Designing a minibinder against a sulfate ABC transporter ATP-binding subunit

Target sequence, from the sulfate ABC transporter ATP-binding subunit: MSILIENVSKKFGKQIALSKINLEIPTGNLVALLGPSGSGKSTLLRMLAGFETPESGRIWLFGKNATFFPIQQRQIGFVFQDYALFPKMTIFENIGFGLKIQKKAVDAQVHELLQLTQLENLSNFYPHQLSGGQKQRVAFARALAVEPKILLLDEPFGALDVKVRKNLRIWLRNLHEKIPVTSILITHDIREAMEIADEIVLFQNGYVEQVGCPQEIYEHPATVFVQNFIGHSVVPSNTSDKQISFLPYGRK

Starting minibinder, 66 residues: NEEEERSEITLLIVIFLLFMFAEADDEKDKQIILDHIMDIVEGGQPKGPAKEAAEYIIEELKKKRN

Predicted starting complex, target first:
Amino acid sequence: MSILIENVSKKFGKQIALSKINLEIPTGNLVALLGPSGSGKSTLLRMLAGFETPESGRIWLFGKNATFFPIQQRQIGFVFQDYALFPKMTIFENIGFGLKIQKKAVDAQVHELLQLTQLENLSNFYPHQLSGGQKQRVAFARALAVEPKILLLDEPFGALDVKVRKNLRIWLRNLHEKIPVTSILITHDIREAMEIADEIVLFQNGYVEQVGCPQEIYEHPATVFVQNFIGHSVVPSNTSDKQISFLPYGRK
Amino acid sequence: NEEEERSEITLLIVIFLLFMFAEADDEKDKQIILDHIMDIVEGGQPKGPAKEAAEYIIEELKKKRN
């Protein structure tokens, strides 16, 4: 088990951000956190990263109580929506900069990542010469270059158009199969979760509403909130949606 | 709200860069990281408390450079 969140709670003043969260994330799994804005997903992300401390409970990383570990000891890679690439560095330099700072060998690792991320022909380009989709692939390669034990993805596709997002979801799933880093994906898009994640965690108001694989969430939503959130809409034109034989919401 | 969420994400990026800055030994690398942090903050992100935190970080980093 790479990540164990044990009875974690957090308040900001009187505002409940997280209430008694219990989650297990197996090694090599990609888990999607879903929920509306303000549901607690970002607070949990910050606590895993070490930017925020729980008021109660424990966070275990790789069997160690990491609740109070400083950020640099957690071996976490981040991918954010806005890429945050160094504009005055080439793609090669961007991907390898973390390794350079760590005084590690750069060339072999960056070359391998350029091939795995399908960026090998762009190594001498600068960020402004790339499409949004290409920039996001560089952000993933950069995060992976330092060989993190945990990868945190915060709305990584949100700034991109529909076709680019779909292609990146397929690309990310294939990349994860080649490099199965334990990963947490924060998204509000159920399609991203269904296509990419090994398991989905639905949040509401600082609580975990349901946990399950994509098929389980789709076929057996535990509450009306989950039914509504997964798009239990009356738009059955999608063949996948028509394969749902019965949902509790649909009674009467 | 979306503006607050964007500001918090920008602050997380700045904090990540802060840890890279602290780990860097080379003054040129420290300056590259600091310039990038300043570019992000000057770009109109973040806003409100997150902006104040980011500006505080920048001033502390400038003090720690030789």

The site on the target is a largely hydrophobic surface that includes Phe51, Phe78, Phe80, Phe86, Phe97 and Ile101. Polar and charged residues accompany it, among them Arg46, Gln81, Asp82, Lys100 and Lys103. The binder meets this surface with its first two helices and the loop between them.

All structures here are computed, and each effect on binding is a prediction drawn from the modelled interface, with nothing measured. Every variant is made from the template, meaning the best design so far, and is compared with it.

1. What does R6N do in the binder's first helix? The variant ranks lower than the template. Binder Arg6 forms a salt bridge with target Asp82, and with asparagine there the binder cannot be placed reliably on the target. The shorter, uncharged side chain presumably gives up an attraction that helps position the starting design. Arg6 stays.

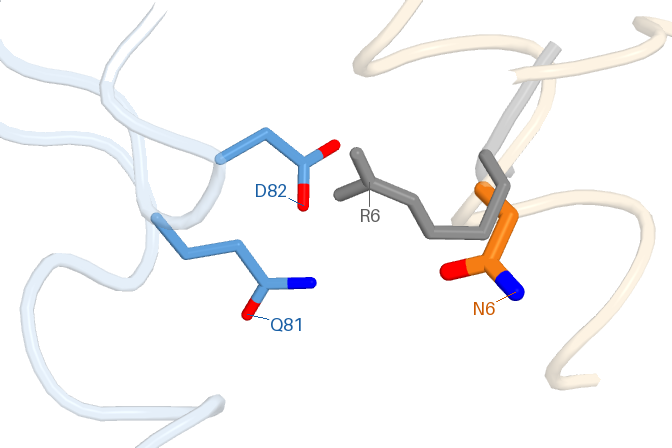
R6N is shown beside target Gln81 and Asp82, with the old side chain in gray, the new one in orange and the target's residues in blue. These views use one predicted model apiece and draw its polar contacts as dashes; the text follows the consensus of the predictions, so the two can differ.

2. How does E8N, two residues along, fare? It is predicted to be deleterious and is not kept. Binder Glu8 pairs with target Arg46, a salt bridge that a neutral amide cannot reproduce. Losing that pairing is a plausible cause, although the variant's complex is too uncertain to show what Asn8 does.

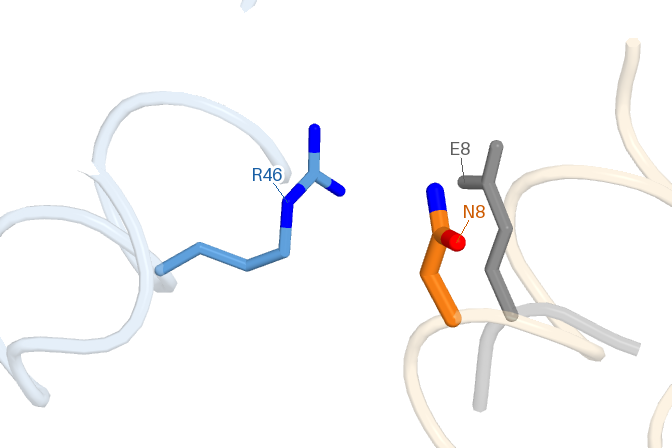
E8N is shown with target Arg46.

3. What follows from I15F, which puts an aromatic ring on the first helix? The change is predicted to be neutral. Either side chain rests against target Phe51, while elsewhere binder His36 gains packing with target Leu85 and binder Asp25 loses its packing with target Lys103. The ring seems to offer nothing beyond what isoleucine supplies, and the template is unchanged.

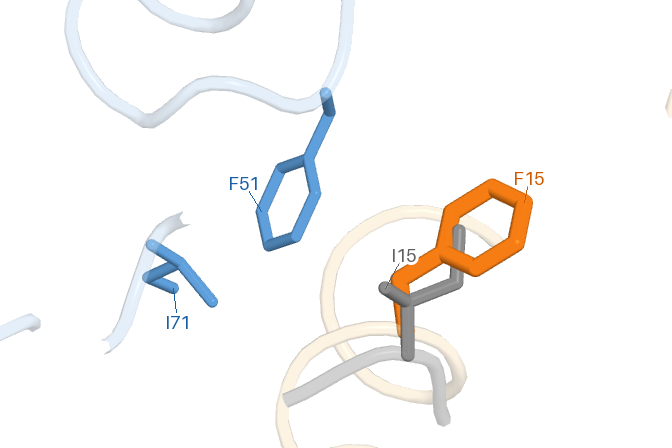
I15F appears with target Phe51 and Ile71.

4. What is the effect of I33M in the second helix? The variant scores far below the template and is set aside. Binder Ile33 lies against target Phe86 and Phe97, whereas the methionine version has no dependable placement. Both residues are hydrophobic, so the result suggests that this aromatic patch suits the compact, branched shape of isoleucine better than a long, flexible chain.

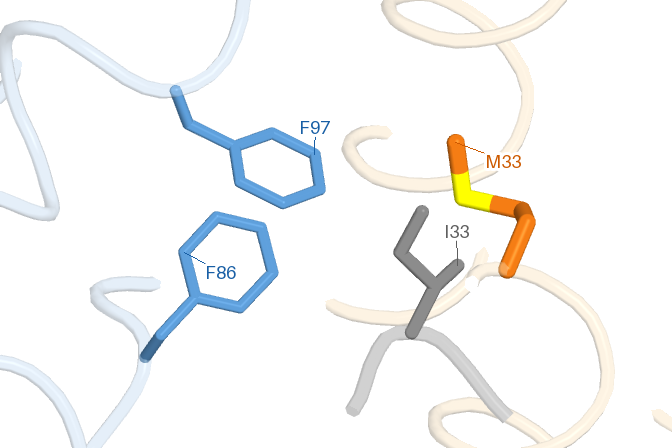
I33M is drawn with target Phe86 and Phe97.

5. Where does I13T, in the first helix, rank? It comes out about level with the template. Binder Ile13 packs against target Phe80, while the smaller, more polar threonine only grazes Phe80 and Ala84. The salt bridge from binder Arg6 to target Asp82 also goes, but binder Ile9 and His36 gain packing with target Gln81 and Leu85, respectively. These shifts may offset one another, and Ile13 is retained.

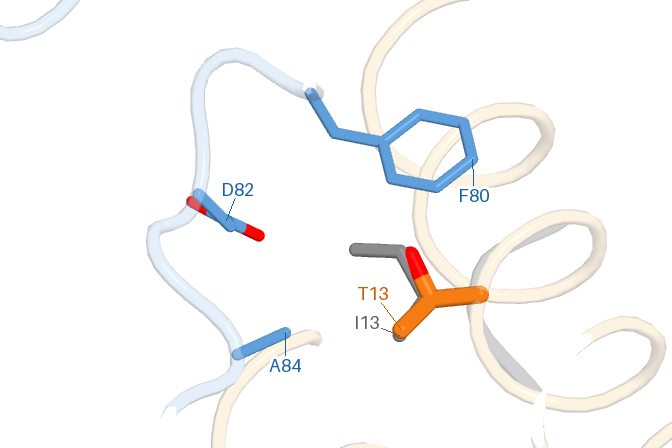
I13T is shown near target Phe80, Asp82 and Ala84.

6. What happens when I9R adds a charge to the first helix? The variant is a far better predicted binder and becomes the template. Binder Ile9 contacts target Phe80, whereas Arg9 lies along target Gln81. A long side chain with a polar tip may suit this polar edge of the site. However, binder Arg6 and Glu8 lose their salt bridges, and binder Leu12 loses contact with target Arg46, so the contacts alone do not explain so large a gain.

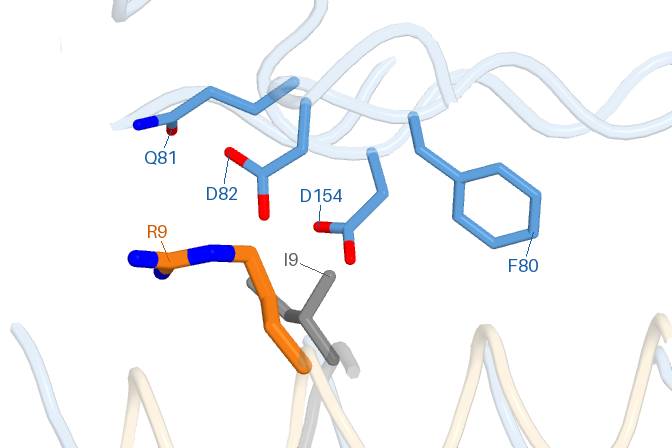
I9R is drawn with target Phe80, Gln81, Asp82 and Asp154.

7. How does I13T fare with Arg9 in place? This time it is computed to be unfavorable, so Ile13 stays. In this template the isoleucine contacts target Phe80 and Asp82, while threonine again only brushes Phe80 and Ala84. Binder Leu12 picks up target Phe78, but binder Asp25 stops packing against target Lys103. The cost of a smaller side chain here apparently depends on the rest of the binder.

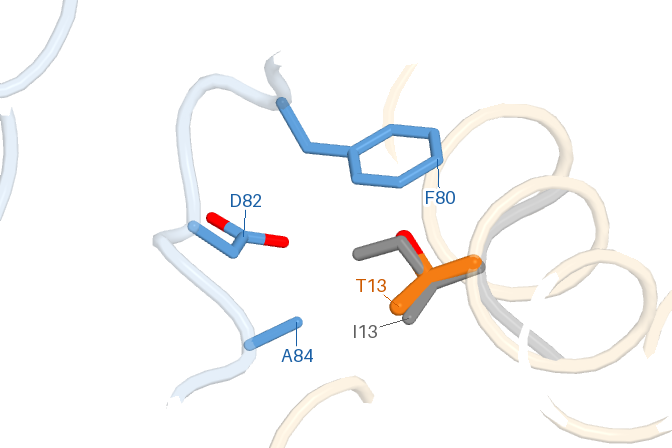
I13T on the Arg9 template appears with target Phe80, Asp82 and Ala84.

8. What does D29W do in the second helix? It ranks far lower and is dropped. Binder Asp29 touches target Phe97 and forms a salt bridge with target Lys100. Tryptophan spreads across target Met89, Phe97, Lys100 and Ile101, but has no charge to offer the lysine. Wider contact seems a poor exchange for the salt bridge, though the bulk of the ring may also be a burden.

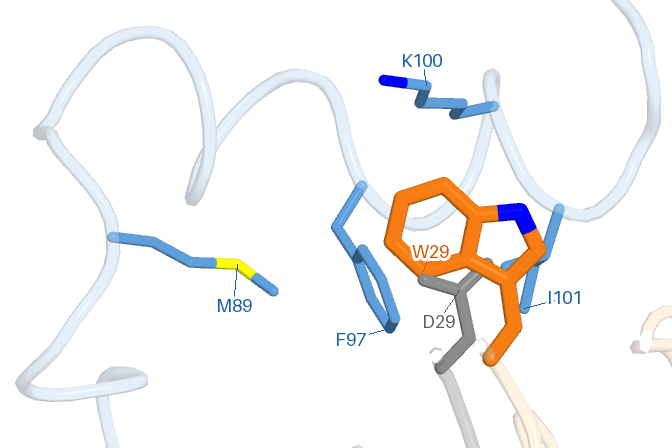
D29W is shown among target Met89, Phe97, Lys100 and Ile101.

9. What comes of combining A24T in the loop with H36M in the second helix? The pair is predicted to be strongly deleterious, and neither is kept. Binder Ala24 sits against target Ile101, which threonine scarcely reaches. Binder His36 hydrogen-bonds to the backbone of target Ala84 and Leu85 and leans on Phe86; methionine touches these residues without the hydrogen bonds. Binder Asp25 also loses packing with target Lys103. The missing hydrogen bonds are a reasonable suspect, but either change could be responsible.

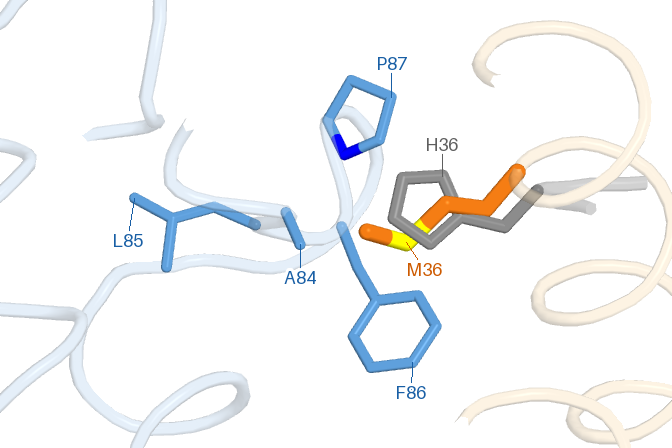
H36M is drawn with target Ala84, Leu85, Phe86 and Pro87.

10. How does L17F, in the first helix, compare with the template? It scores above it and is carried forward. Binder Leu17 contacts target Phe86, and phenylalanine keeps that contact while extending to Ala84. Nearby, binder His36 gains packing with target Leu85, and binder Ile33 loses contact with target Phe86. The broader ring probably fills the space beside this target loop more completely.

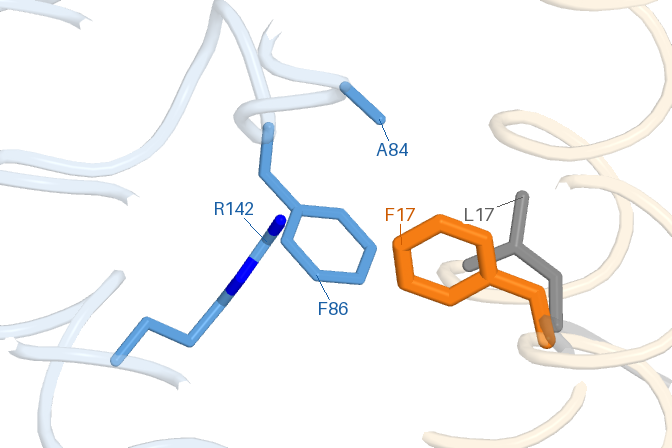
L17F appears with target Ala84, Phe86 and Arg142.

11. What is the result of I33R? The variant is a far poorer predicted binder, and Ile33 remains. In the current template that residue packs against target Phe97; with arginine, no trustworthy arrangement of the complex emerges. Burying a charge on this patch is likely to be costly. Since methionine also ranks far lower here, shape probably matters as well as polarity.

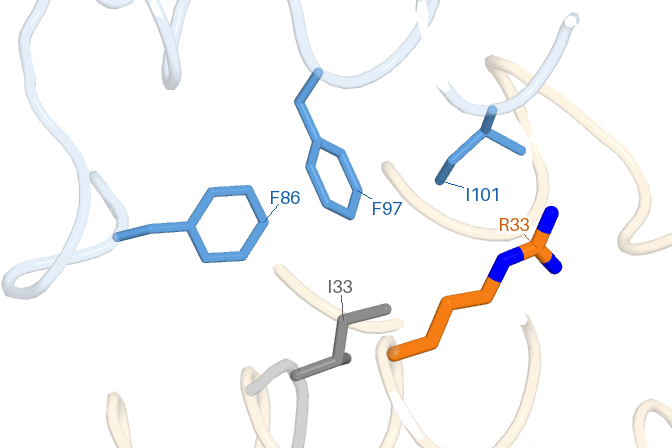
I33R is shown with target Phe86, Phe97 and Ile101.

12. What does E5S do near the start of the first helix? It leaves the ranking about the same. Binder Glu5 hydrogen-bonds to target Ser37, while the shorter serine makes no consistent contact with the target. That bond appears dispensable, perhaps because water can satisfy both partners at the rim of an interface. The template keeps Glu5.

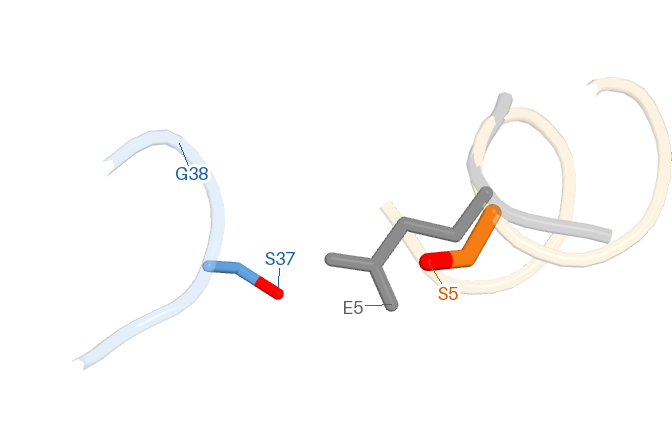
E5S is drawn with target Ser37 and Gly38.

13. How does the loop change D25L fare? It is computed to be highly unfavorable and is discarded. Binder Asp25 both rests against target Lys103 and forms a salt bridge with it, whereas the leucine variant cannot be positioned with confidence. Leucine branches much as aspartate does but carries no charge, which suggests that the acidic group is what matters here.

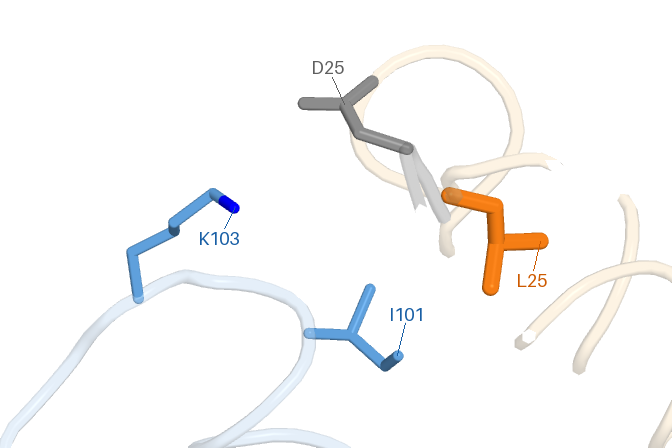
D25L appears beside target Ile101 and Lys103.

14. What happens with F19N, late in the first helix? The change is predicted to be neutral and is not adopted. Binder Phe19 lies against target Ile71 and Gln72. Asparagine preserves those contacts and adds a hydrogen bond to Gln72. This partly polar spot seems to accept a small amide as readily as an aromatic ring.

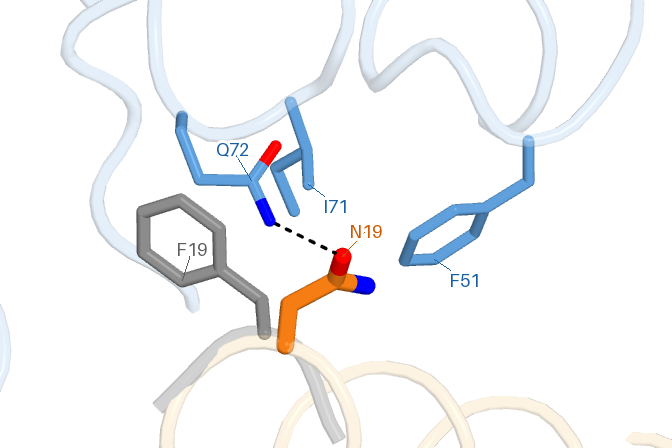
F19N is shown with target Phe51, Ile71 and Gln72.

15. Where does F16L, a helical turn earlier, rank? It scores about level with the template, which keeps Phe16. The phenylalanine packs against target Phe78 and Phe80. Leucine reaches both as well as Phe51, and binder Arg9 gains contact with target Phe80. Hydrophobic coverage of this cluster therefore seems achievable without an aromatic side chain.

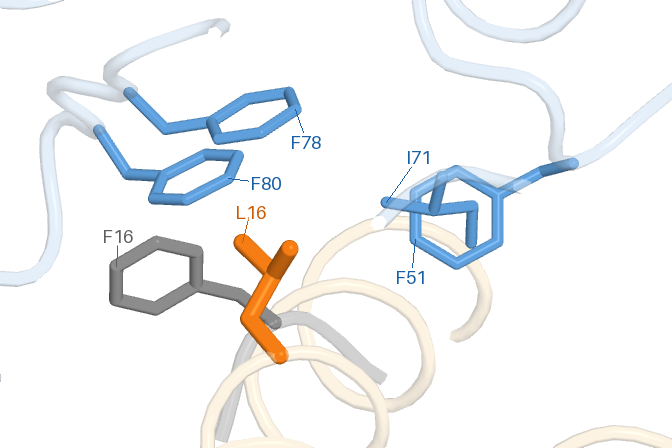
F16L is drawn among target Phe51, Ile71, Phe78 and Phe80.

16. What do E23L and A24K do together, where the first helix meets the loop? The variant ranks far lower, and both changes are dropped. Binder Glu23 only skims target Ile101 and Gln102, while Ala24 nestles against Ile101. The altered complex is too uncertain for its contacts to be read. Lysine may crowd the place that alanine occupies, or the added net positive charge may be unwelcome near target Lys100 and Lys103, but the two changes cannot be separated.

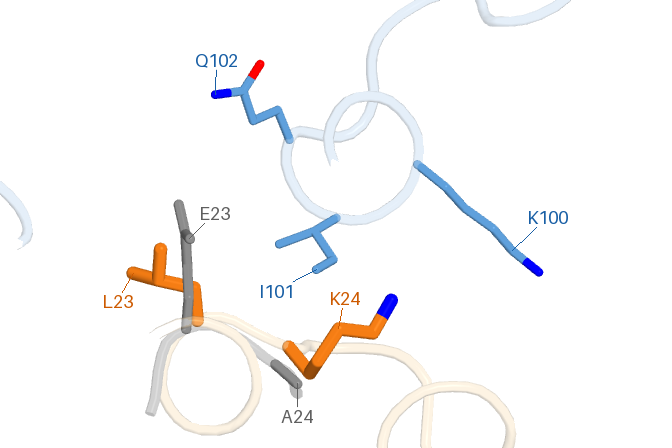
E23L and A24K appear with target Lys100, Ile101 and Gln102.

17. What is the joint effect of R9L and A24L? The result scores far below the template, so Arg9 and Ala24 stay. These binder residues contact target Gln81 and Ile101, respectively, and the double leucine variant finds no reliable position on the target. Giving up Arg9 could account for the fall. Every variant that enlarges Ala24 also ranks far lower, but each carries a second change, so a need for alanine remains an inference.

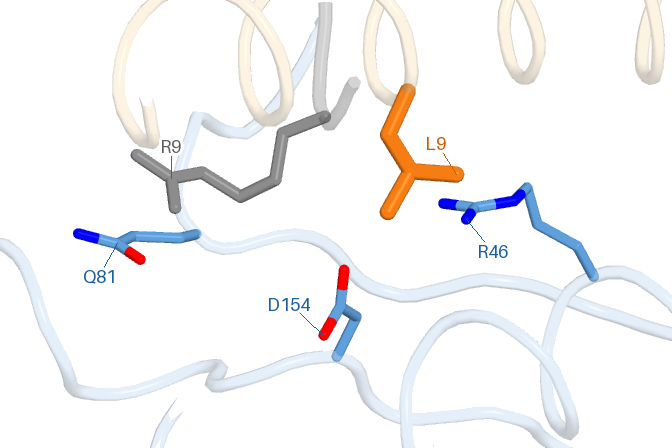
R9L is shown with target Arg46, Gln81 and Asp154.

18. How do I15Q and F19A fare together in the first helix? They are predicted to be beneficial, and the variant becomes the template. Binder Gln15 keeps the contact that isoleucine makes with target Phe51, while Ala19 largely withdraws from target Ile71 and Gln72. Elsewhere, binder Glu8 regains its salt bridge with target Arg46, and binder Leu12 gains contact with target Phe78. Less hydrophobic bulk on this flank may let the helix settle more favorably, though neither change can be credited alone.

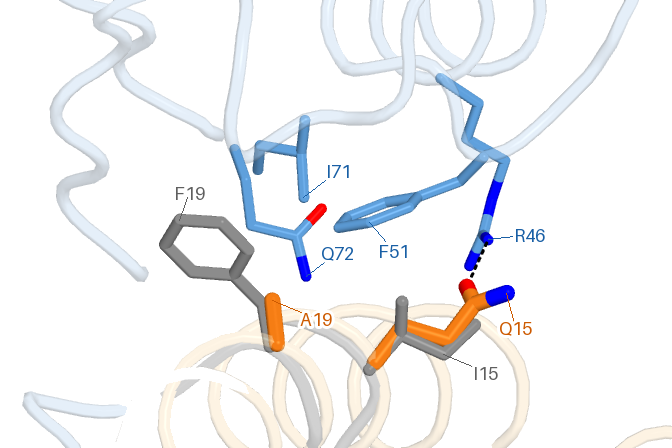
I15Q and F19A are drawn with target Arg46, Phe51, Ile71 and Gln72.

The best design overall carries I9R, I15Q, L17F and F19A. It ranks far higher than the starting minibinder, and its interface is predicted with confidence.

Its sequence is: NEEEERSERTLLIVQFFLAMFAEADDEKDKQIILDHIMDIVEGGQPKGPAKEAAEYIIEELKKKRN

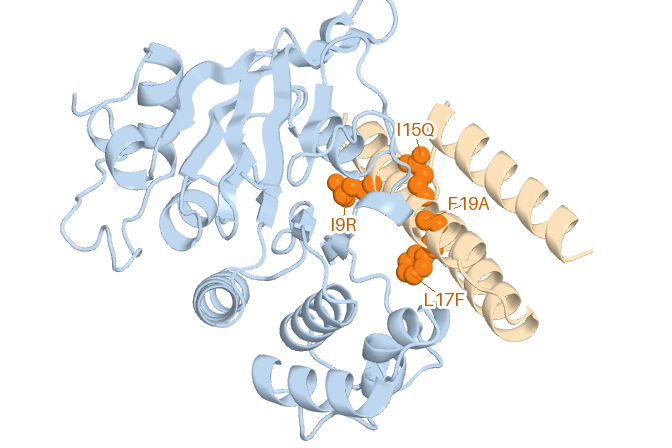
The whole final complex is shown with the target in pale blue, the binder in pale orange and the side chains that differ from the start as orange spheres.

Against this target, the predictions favor a hydrophobic binder face fitted to the site's phenylalanines. In the first helix, Leu12, Ile13 and Phe16 together cover target Phe51, Phe78 and Phe80, and leucine serves about equally at position 16. Phenylalanine is preferred to leucine at position 17, against target Ala84 and Phe86. Binder Met20, Ile32 and Ile33 extend the face over target Phe86, Phe97 and Ile101, with isoleucine strongly preferred to methionine or arginine at position 33. The roles of Leu12, Met20 and Ile32 rest on modelled contacts alone.

Around that face, the predictions favor well-placed polar groups: arginine at binder position 9 beside target Gln81, and acidic residues at positions 8, 25 and 29 opposite target Arg46, Lys103 and Lys100, respectively. A small Ala24 and a His36 that hydrogen-bonds to the target backbone look worth keeping, although that evidence comes from paired changes. Binder positions 5, 15 and 19 are more tolerant, with Gln15 and Ala19 favored as a pair. The predictions argue against trading salt bridges for hydrophobic bulk, putting long, flexible side chains at position 33, and shrinking Ile13 to threonine once Arg9 is present.